Researcher: The target is bacterial translation initiation factor IF-3, with this sequence: MCFKVTRRSPAIRDRFRVNNRIRAPQVRLIDEEGAQLGIVALREALMLAEQRGLDLMEVAPNAVPPVCRIVDYGKFRYEQTKKDREARKNQKQAELKEVRLKPKTDDHDLEVKAKQARKFLLGGDKVKFTVRFRGREIFHPDIGREMLEQMAEELRDVATVEQKPLMEGRALSLLLAPNAKAKAQRDKQLAQAQRAAQAPGAGTPAAPAPSEPDDDLDDDEDIDDDTDDTDEEE

The starting design is an 83-residue minibinder: MIEKLRRLLEEVENSSEFRDERMRDEVAIAILLDYLEQVKDVEEKFKMVRITAGVIKSPEGRRELEEIRREVEELRRRREASQ

The predicted pose of the binder on its target:
Amino acid sequence: MCFKVTRRSPAIRDRFRVNNRIRAPQVRLIDEEGAQLGIVALREALMLAEQRGLDLMEVAPNAVPPVCRIVDYGKFRYEQTKKDREARKNQKQAELKEVRLKPKTDDHDLEVKAKQARKFLLGGDKVKFTVRFRGREIFHPDIGREMLEQMAEELRDVATVEQKPLMEGRALSLLLAPNAKAKAQRDKQLAQAQRAAQAPGAGTPAAPAPSEPDDDLDDDEDIDDDTDDTDEEE
Amino acid sequence: MIEKLRRLLEEVENSSEFRDERMRDEVAIAILLDYLEQVKDVEEKFKMVRITAGVIKSPEGRRELEEIRREVEELRRRREASQ
């Protein structure tokens, strides 16, 4: 009885054309050490890779001629998978958080909202400030615009304005994205968490996971319960 | 040609498949060399070198790009000497 023991195919959808899947008659060739070998016929490139016990990979298919490199494709895939795994550990899911304001929001409440937005931006999230006007307030949009500009200025150290204040119906909105400084702080926090997860003898962090201490002002502001995120400008 | 070069270099720079900066630079340099062979105007060659410099990250890539820049400068000098 013969066993088909192996997986039916390592069914890998290769993202690169490799070896006999390369179709161009000529390629620009980079050898396994990174040396530029110039333009050669595909057959010569394939022969050279085979002589070295390696593979030919089409690394820039849109170039004319396509650029190919001699690599150990299995090692290349392994190293890319490893780097992708490391990048995913450093990356937190970015979300869009809405912080709602009113034209009559006082300075103390604005500080609370700014602190909340800063927390979201440092966590890698975008923040949408929305000022909703009711009644006669719609006739004085300047108040809301000035408020949004104040928030953008106060958060300039951690955010970039992605969308300037825009009126949509009865709501004026401002979109902020984390800047390079905020992204650097997030990456530092992820690296620290990764190091903690790799601590010897800890399969899982035992004590639990208060992923963050209870924020002392944060008793309730499900203000970002955003159900109508229709802004996909980018 | 400059726009086409810029677009290809952006594809290489933004590719998540090339997390190795040295390999990414190798590909960028290969693309540059193809464009330099197609263009005869020396000043356009310098523009292409400058655009490519904007995406090179590794010390090895910078060194190789500088060698290419010197070759273009030598070509300019020979052209001026023959006029």

Where does it sit on the target?

Modeller: Its second helix lies across the target's strands, meeting nonpolar Ile30, Val59 and Val67 and polar Arg28, Gln36 and Arg69. Its first helix reaches target Arg15, Phe16, Asn62 and Ala63, and the connecting loop meets target Lys83 and Asp84. All structures and binding effects here are computed predictions, not measurements.

Researcher: What comes of changing the binder's glutamate 26 to glutamine, alanine 30 to tryptophan and isoleucine 31 to proline?

Modeller: That variant is predicted to bind worse, so the starting design stays. Originally, binder Glu26 forms a salt bridge with target Arg69, and binder Ala30 nestles against target Arg28, Ile30 and Val67. The variant cannot be placed reliably. Tryptophan may crowd the site and proline may disrupt the helix, but their effects cannot be separated.

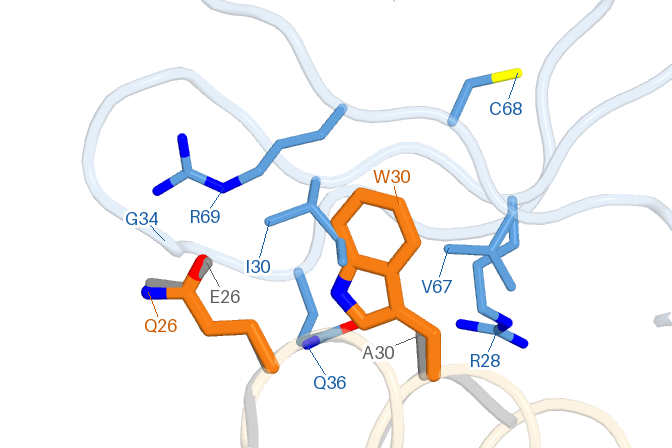
Alanine 30 to tryptophan and glutamate 26 to glutamine, overlaid on the earlier pose, with old side chains gray, new ones orange and target residues, including Arg28, Ile30 and Arg69, blue. In every panel, a dashed line is a polar contact in that particular model; the description keeps to bonds found in a majority of the models.

Researcher: What about arginine 19 to phenylalanine, in the loop?

Modeller: It is predicted to bind far better and becomes the best design so far. Binder Arg19 touches target Lys83 and pairs with Asp84, whereas phenylalanine settles against target Phe16, Val59 and Phe76. Neighbouring binder Phe18 trades target Val59 for Arg15 and a backbone hydrogen bond to Gln80. Covering a hydrophobic patch is probably worth more than the salt bridge.

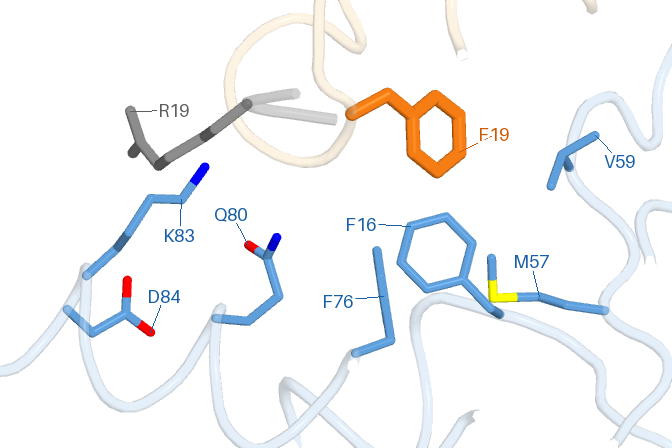
Arginine 19 to phenylalanine, with target Phe16, Val59, Phe76, Lys83 and Asp84.

Researcher: And glutamate 26 to arginine, in the second helix?

Modeller: By the model, this is less likely to bind, and it is dropped. The arginine hydrogen-bonds to the backbone of target Gly34, but the salt bridge to target Arg69 disappears, as does the one between binder Glu37 and target Arg28. A positive charge probably sits poorly beside Arg69.

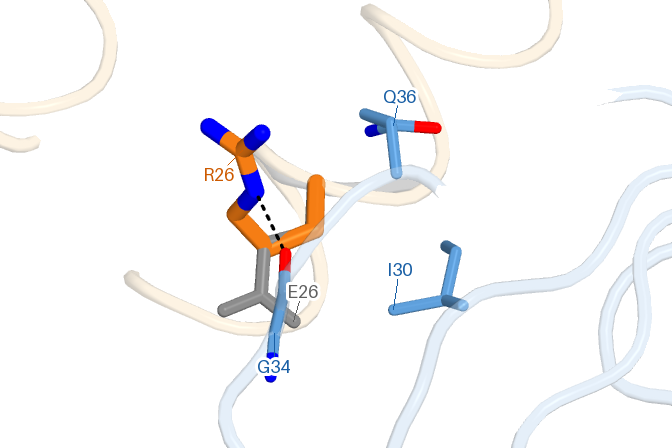
Glutamate 26 to arginine near target Ile30, Gly34 and Gln36, with the old binder overlaid on the new pose.

Researcher: Suppose glutamate 11 to serine comes with phenylalanine 18 to tyrosine and leucine 33 to phenylalanine.

Modeller: The combination is predicted to destabilize the complex and is not kept. Binder position 11 loses its hydrogen bond to target Asn62, binder Tyr18 adds contact with target Ile12, and binder position 33 still touches target Gln36. These contacts do not reveal which mutation is responsible.

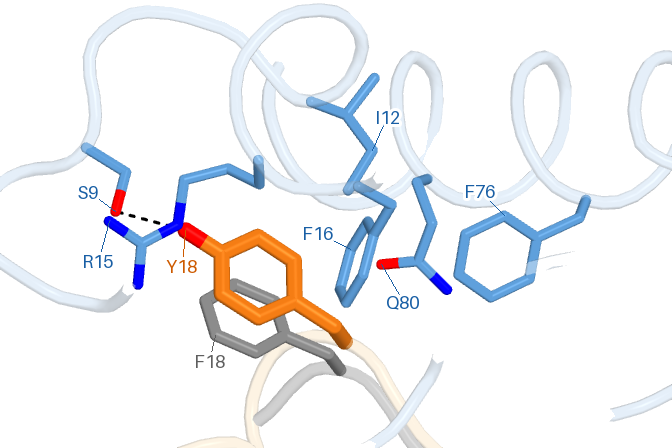
Phenylalanine 18 to tyrosine, with target Ile12, Arg15, Phe16 and Gln80.

Researcher: How about phenylalanine 19 to leucine, methionine 23 to phenylalanine and glutamate 26 to isoleucine?

Modeller: Predicted binding is far worse, so the best design so far stands. Binder Leu19 only grazes target Gln80, leaving the hydrophobic patch that phenylalanine covers. Binder Phe23 reaches target Val59, but binder Ile26 cannot form the salt bridge to target Arg69. Both losses plausibly contribute.

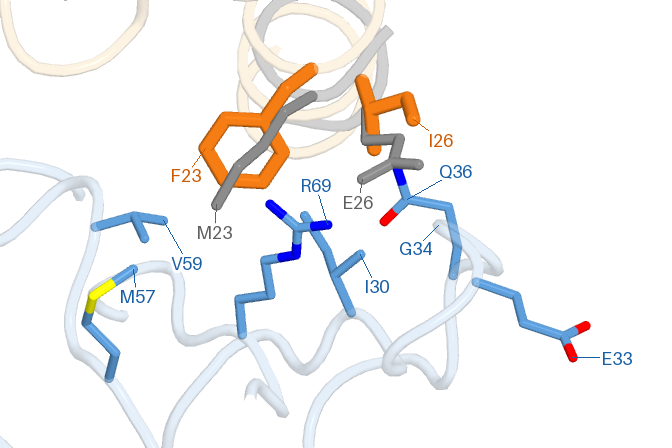
Glutamate 26 to isoleucine and methionine 23 to phenylalanine, with target Ile30, Val59 and Arg69.

Researcher: What does alanine 30 to aspartate do?

Modeller: The model makes it far less likely to bind, and alanine stays. Binder Ala30 fits against target Arg28, Ile30 and Val67, with a backbone hydrogen bond to Arg28. No dependable pose emerges with aspartate, perhaps because this snug, largely nonpolar spot cannot accommodate a larger, charged group.

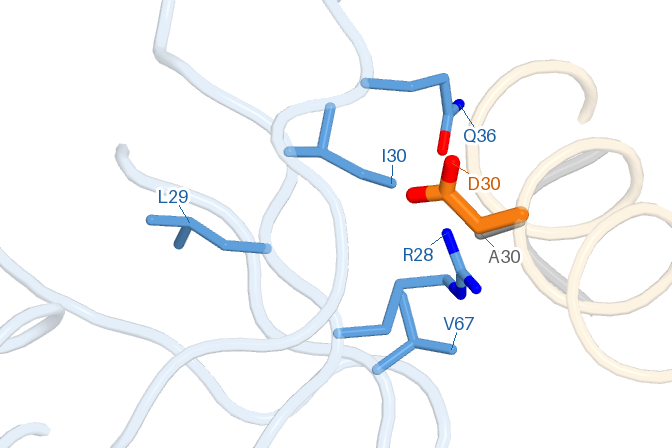
Alanine 30 to aspartate, overlaid on the earlier pose beside target Arg28, Ile30 and Val67.

Researcher: And glutamate 11 to leucine, in the first helix?

Modeller: It is predicted to bind far worse and is discarded. Binder Glu11 hydrogen-bonds to target Asn62, which a leucine side chain cannot do. However, the variant's placement is uncertain, and that bond alone does not explain so large an effect.

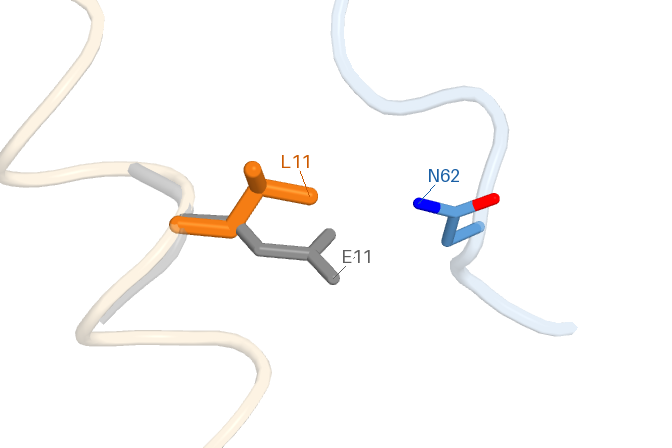
Glutamate 11 to leucine, overlaid on the earlier pose beside target Asn62.

Researcher: What happens with glutamate 26 to glutamine by itself?

Modeller: This mutation is predicted to destabilize the complex, so glutamate remains. Glutamine keeps the backbone hydrogen bond to target Gln36, but loses contact with target Ile30 and offers Arg69 a neutral hydrogen bond in place of a salt bridge. Since the side chains are similar in size, the negative charge seems to matter.

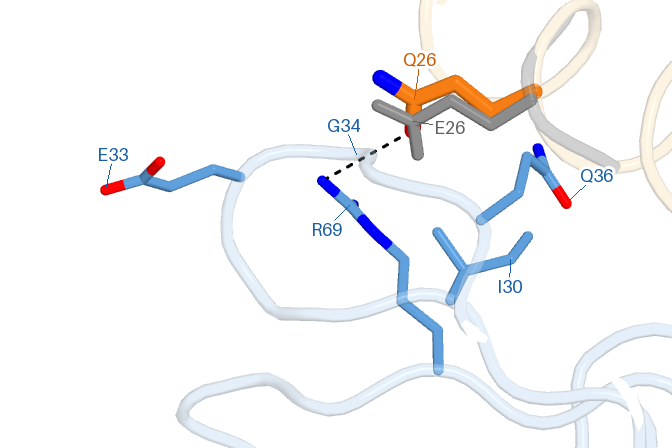
Glutamate 26 to glutamine, with target Ile30, Gln36 and Arg69.

Researcher: And aspartate 34 to asparagine, further along that helix?

Modeller: The variant is more likely to bind, by the model, and becomes the best design so far, with Asn34 joining Phe19. Binder Asp34 has a salt bridge to target Arg28. Asparagine holds that arginine through a hydrogen bond, rests against target Pro65 and hydrogen-bonds to the backbone of target Val64 and Pro65. An amide can donate hydrogen bonds as well as accept them, which probably suits this loop.

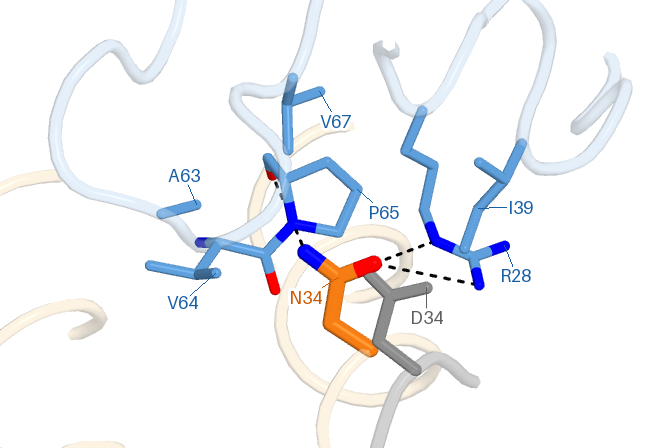
Aspartate 34 to asparagine, with target Arg28, Val64 and Pro65.

Researcher: How does leucine 33 to phenylalanine fare?

Modeller: Predicted binding is about the same, and leucine is retained. Either side chain lies against target Arg28 and Gln36, so the ring appears to add nothing useful.

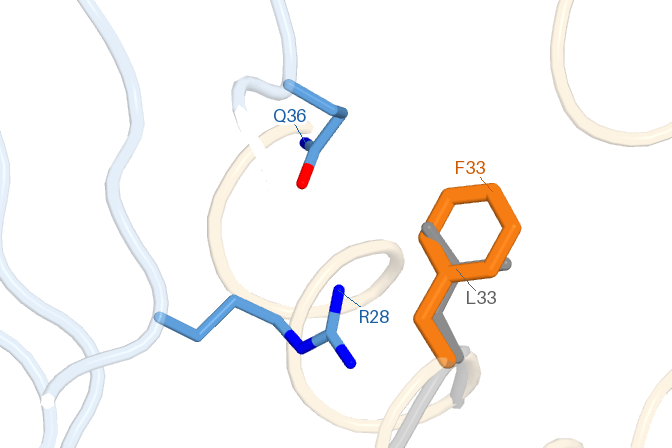
Leucine 33 to phenylalanine near target Arg28 and Gln36, with the old binder overlaid on the new pose.

Researcher: What about leucine 8 to asparagine, in the first helix?

Modeller: By the model, it is about as likely to bind, and it is not adopted. Binder Leu8 rests on target Asn62 and Ala63, while asparagine only brushes them. That packing seems to contribute little.

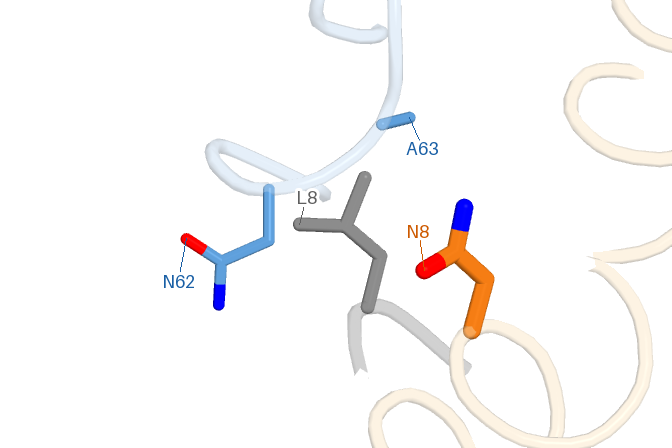
Leucine 8 to asparagine, with target Asn62 and Ala63.

Researcher: And glutamate 37 to lysine, in the second helix?

Modeller: That is predicted to destabilize the complex greatly, so glutamate stays. The salt bridge from binder Glu37 to target Arg28 is lost, and lysine hardly reaches target Arg28 or Ile39. The binder shifts, and its Asn34 loses the hydrogen bond to target Val64. Repulsion between lysine and arginine is a likely cause.

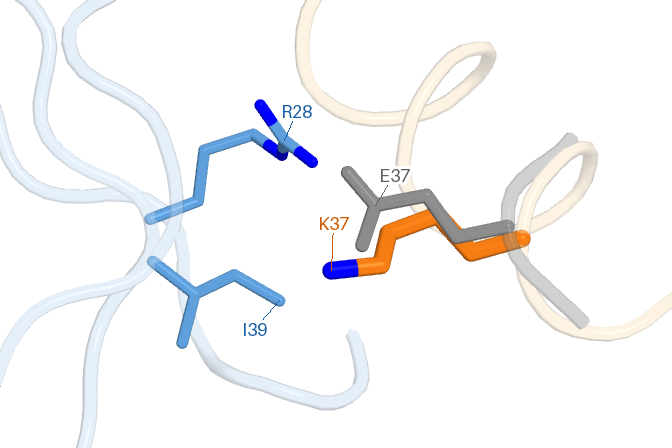
Glutamate 37 to lysine, with target Arg28 and Ile39.

Researcher: What follows from asparagine 34 to glutamate?

Modeller: The variant is predicted to bind far worse and is set aside. Glutamate forms a salt bridge with target Arg28 and touches target Val64 and Pro65, but loses the hydrogen bonds to their backbone. Binder Leu33 also leaves target Arg28. Both acids fare worse than asparagine here, suggesting that bonding to the loop matters more than pairing charges.

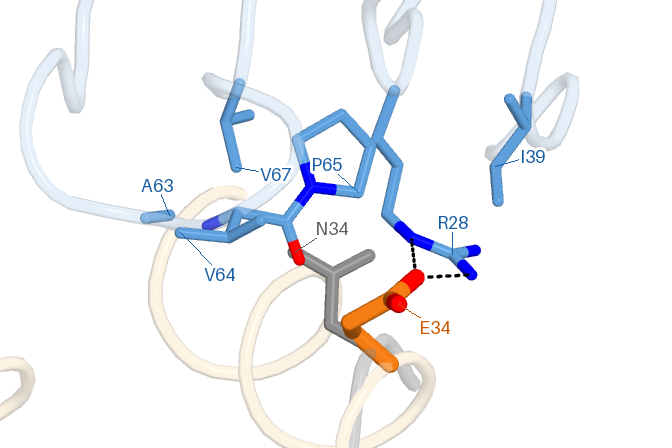
Asparagine 34 to glutamate, with target Arg28, Val64 and Pro65.

Researcher: Take phenylalanine 18 to asparagine, methionine 23 to phenylalanine and isoleucine 31 to tyrosine together.

Modeller: Binding is far less likely, by the model, and none is carried forward. Binder Asn18 keeps the backbone hydrogen bond to target Gln80 but gives up the ring's contacts with target Arg15 and Phe16. Binder Phe23 gains target Met57, Val59 and Phe76, and binder Tyr31 leans on target Ala60 and Ala63. Meanwhile the pose moves, and binder Leu8 and Glu11 lose their hold on target Asn62. The added packing apparently fails to compensate, though no single mutation can be blamed.

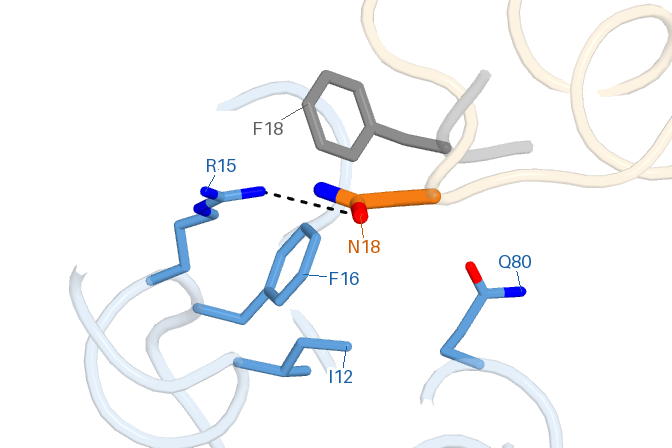
Phenylalanine 18 to asparagine near target Arg15, Phe16 and Gln80, with the old binder overlaid on the new pose.

Researcher: What about glutamate 17 to serine?

Modeller: The predicted stability of the complex is essentially unchanged, and glutamate is kept. Although binder Glu17 pairs with target Arg15 in the starting design, by now this first-helix residue only skims target Ser9 and Gln80. Serine similarly skims target Lys83, so there is probably little to lose.

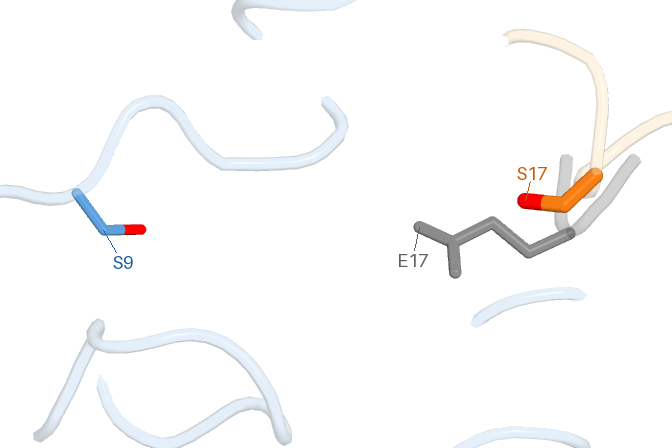
Glutamate 17 to serine, with target Ser9.

Researcher: And glutamate 10 to arginine, phenylalanine 18 to tyrosine and valine 27 to isoleucine?

Modeller: This variant is predicted to bind better, and all three mutations enter the best design so far. Binder position 10 has no lasting target contact either way. Binder Tyr18 adds target Ile12, binder Ile27 touches target Val59 as valine does, and binder Phe19 gains target Met57. Fuller packing may help, but the credit cannot be assigned, especially as Tyr18 also appears in an earlier variant predicted to bind worse.

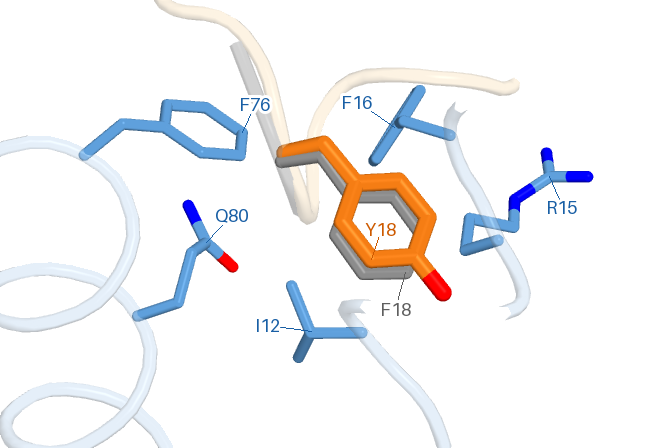
Phenylalanine 18 to tyrosine, with target Ile12, Arg15, Phe16 and Gln80.

Researcher: What of methionine 23 to leucine, glutamate 26 to aspartate and alanine 30 to glutamate?

Modeller: Together they are predicted to destabilize the complex severely, and they are rejected. Beforehand, binder Met23 and Glu26 engage target Arg69, and binder Ala30 sits against target Ile30 and Val67. Afterwards there is no trustworthy pose to inspect. An acid replacing alanine recalls the aspartate result at that position, but the other mutations may contribute too.

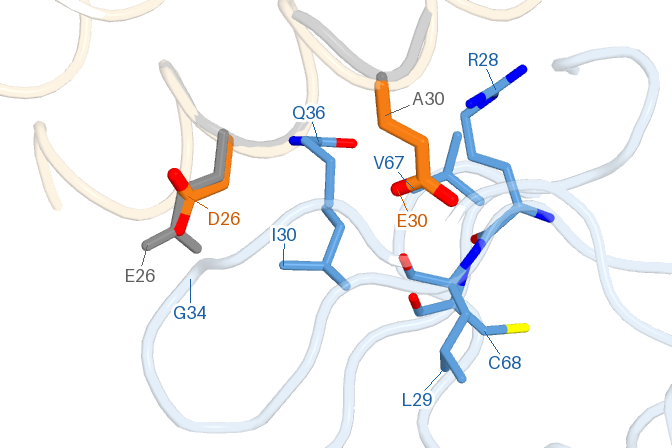
Alanine 30 to glutamate and glutamate 26 to aspartate, overlaid on the earlier pose beside target Arg28, Ile30, Gln36 and Val67.

Researcher: And glutamate 11 to glycine?

Modeller: It is predicted to bind about equally well, and glutamate stays. Glycine loses the hydrogen bond to target Asn62 and makes no persistent contact in its place. That bond therefore looks dispensable, and the contacts leave leucine's large penalty at this position unexplained.

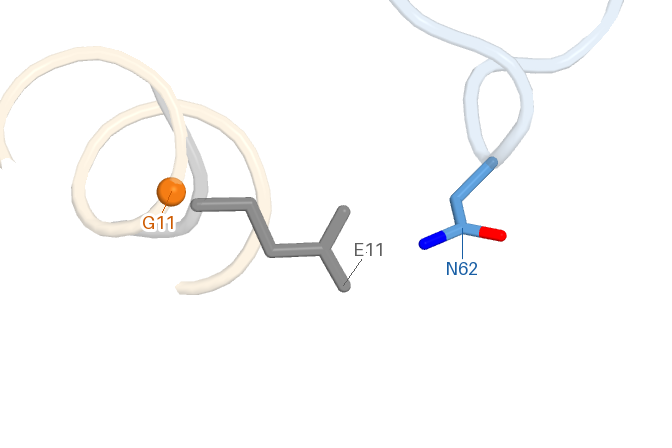
Glutamate 11 to glycine, with target Asn62.

Researcher: Which design comes out best overall?

Modeller: The one combining glutamate 10 to arginine, phenylalanine 18 to tyrosine, arginine 19 to phenylalanine, valine 27 to isoleucine and aspartate 34 to asparagine. It is predicted to bind far better than the start, with a confidently modelled interface.

Its sequence is: MIEKLRRLLREVENSSEYFDERMRDEIAIAILLNYLEQVKDVEEKFKMVRITAGVIKSPEGRRELEEIRREVEELRRRREASQ

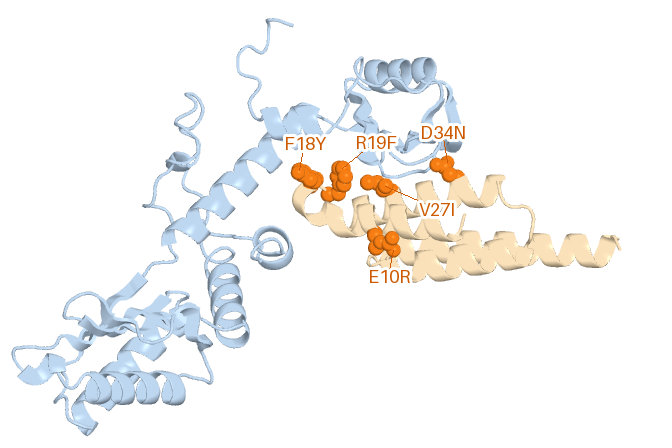
The whole final complex, with the target pale blue, the binder pale orange and side chains that differ from the start as orange spheres.

Researcher: So what does this target want from a binder?

Modeller: The predictions favor an aromatic ring at binder position 19, covering target Phe16, Met57, Val59 and Phe76. Along the binder's second helix, they favor glutamate at 26 facing target Arg69, a small alanine at 30 against target Ile30 and Val67, asparagine at 34 bonding to the backbone of target Val64 and Pro65, and glutamate at 37 facing target Arg28. A ring at binder position 18 and a branched nonpolar residue at 27 also fit, though that evidence comes only from combined mutations.

Binder positions 8, 17 and 33 tolerate the single substitutions tried, while 11 accepts glycine but not leucine. The predictions argue against a positive charge at binder position 26 or 37, a neutral residue at 26, acidic and probably bulky residues at 30, and an acid at 34, even though it can pair with target Arg28.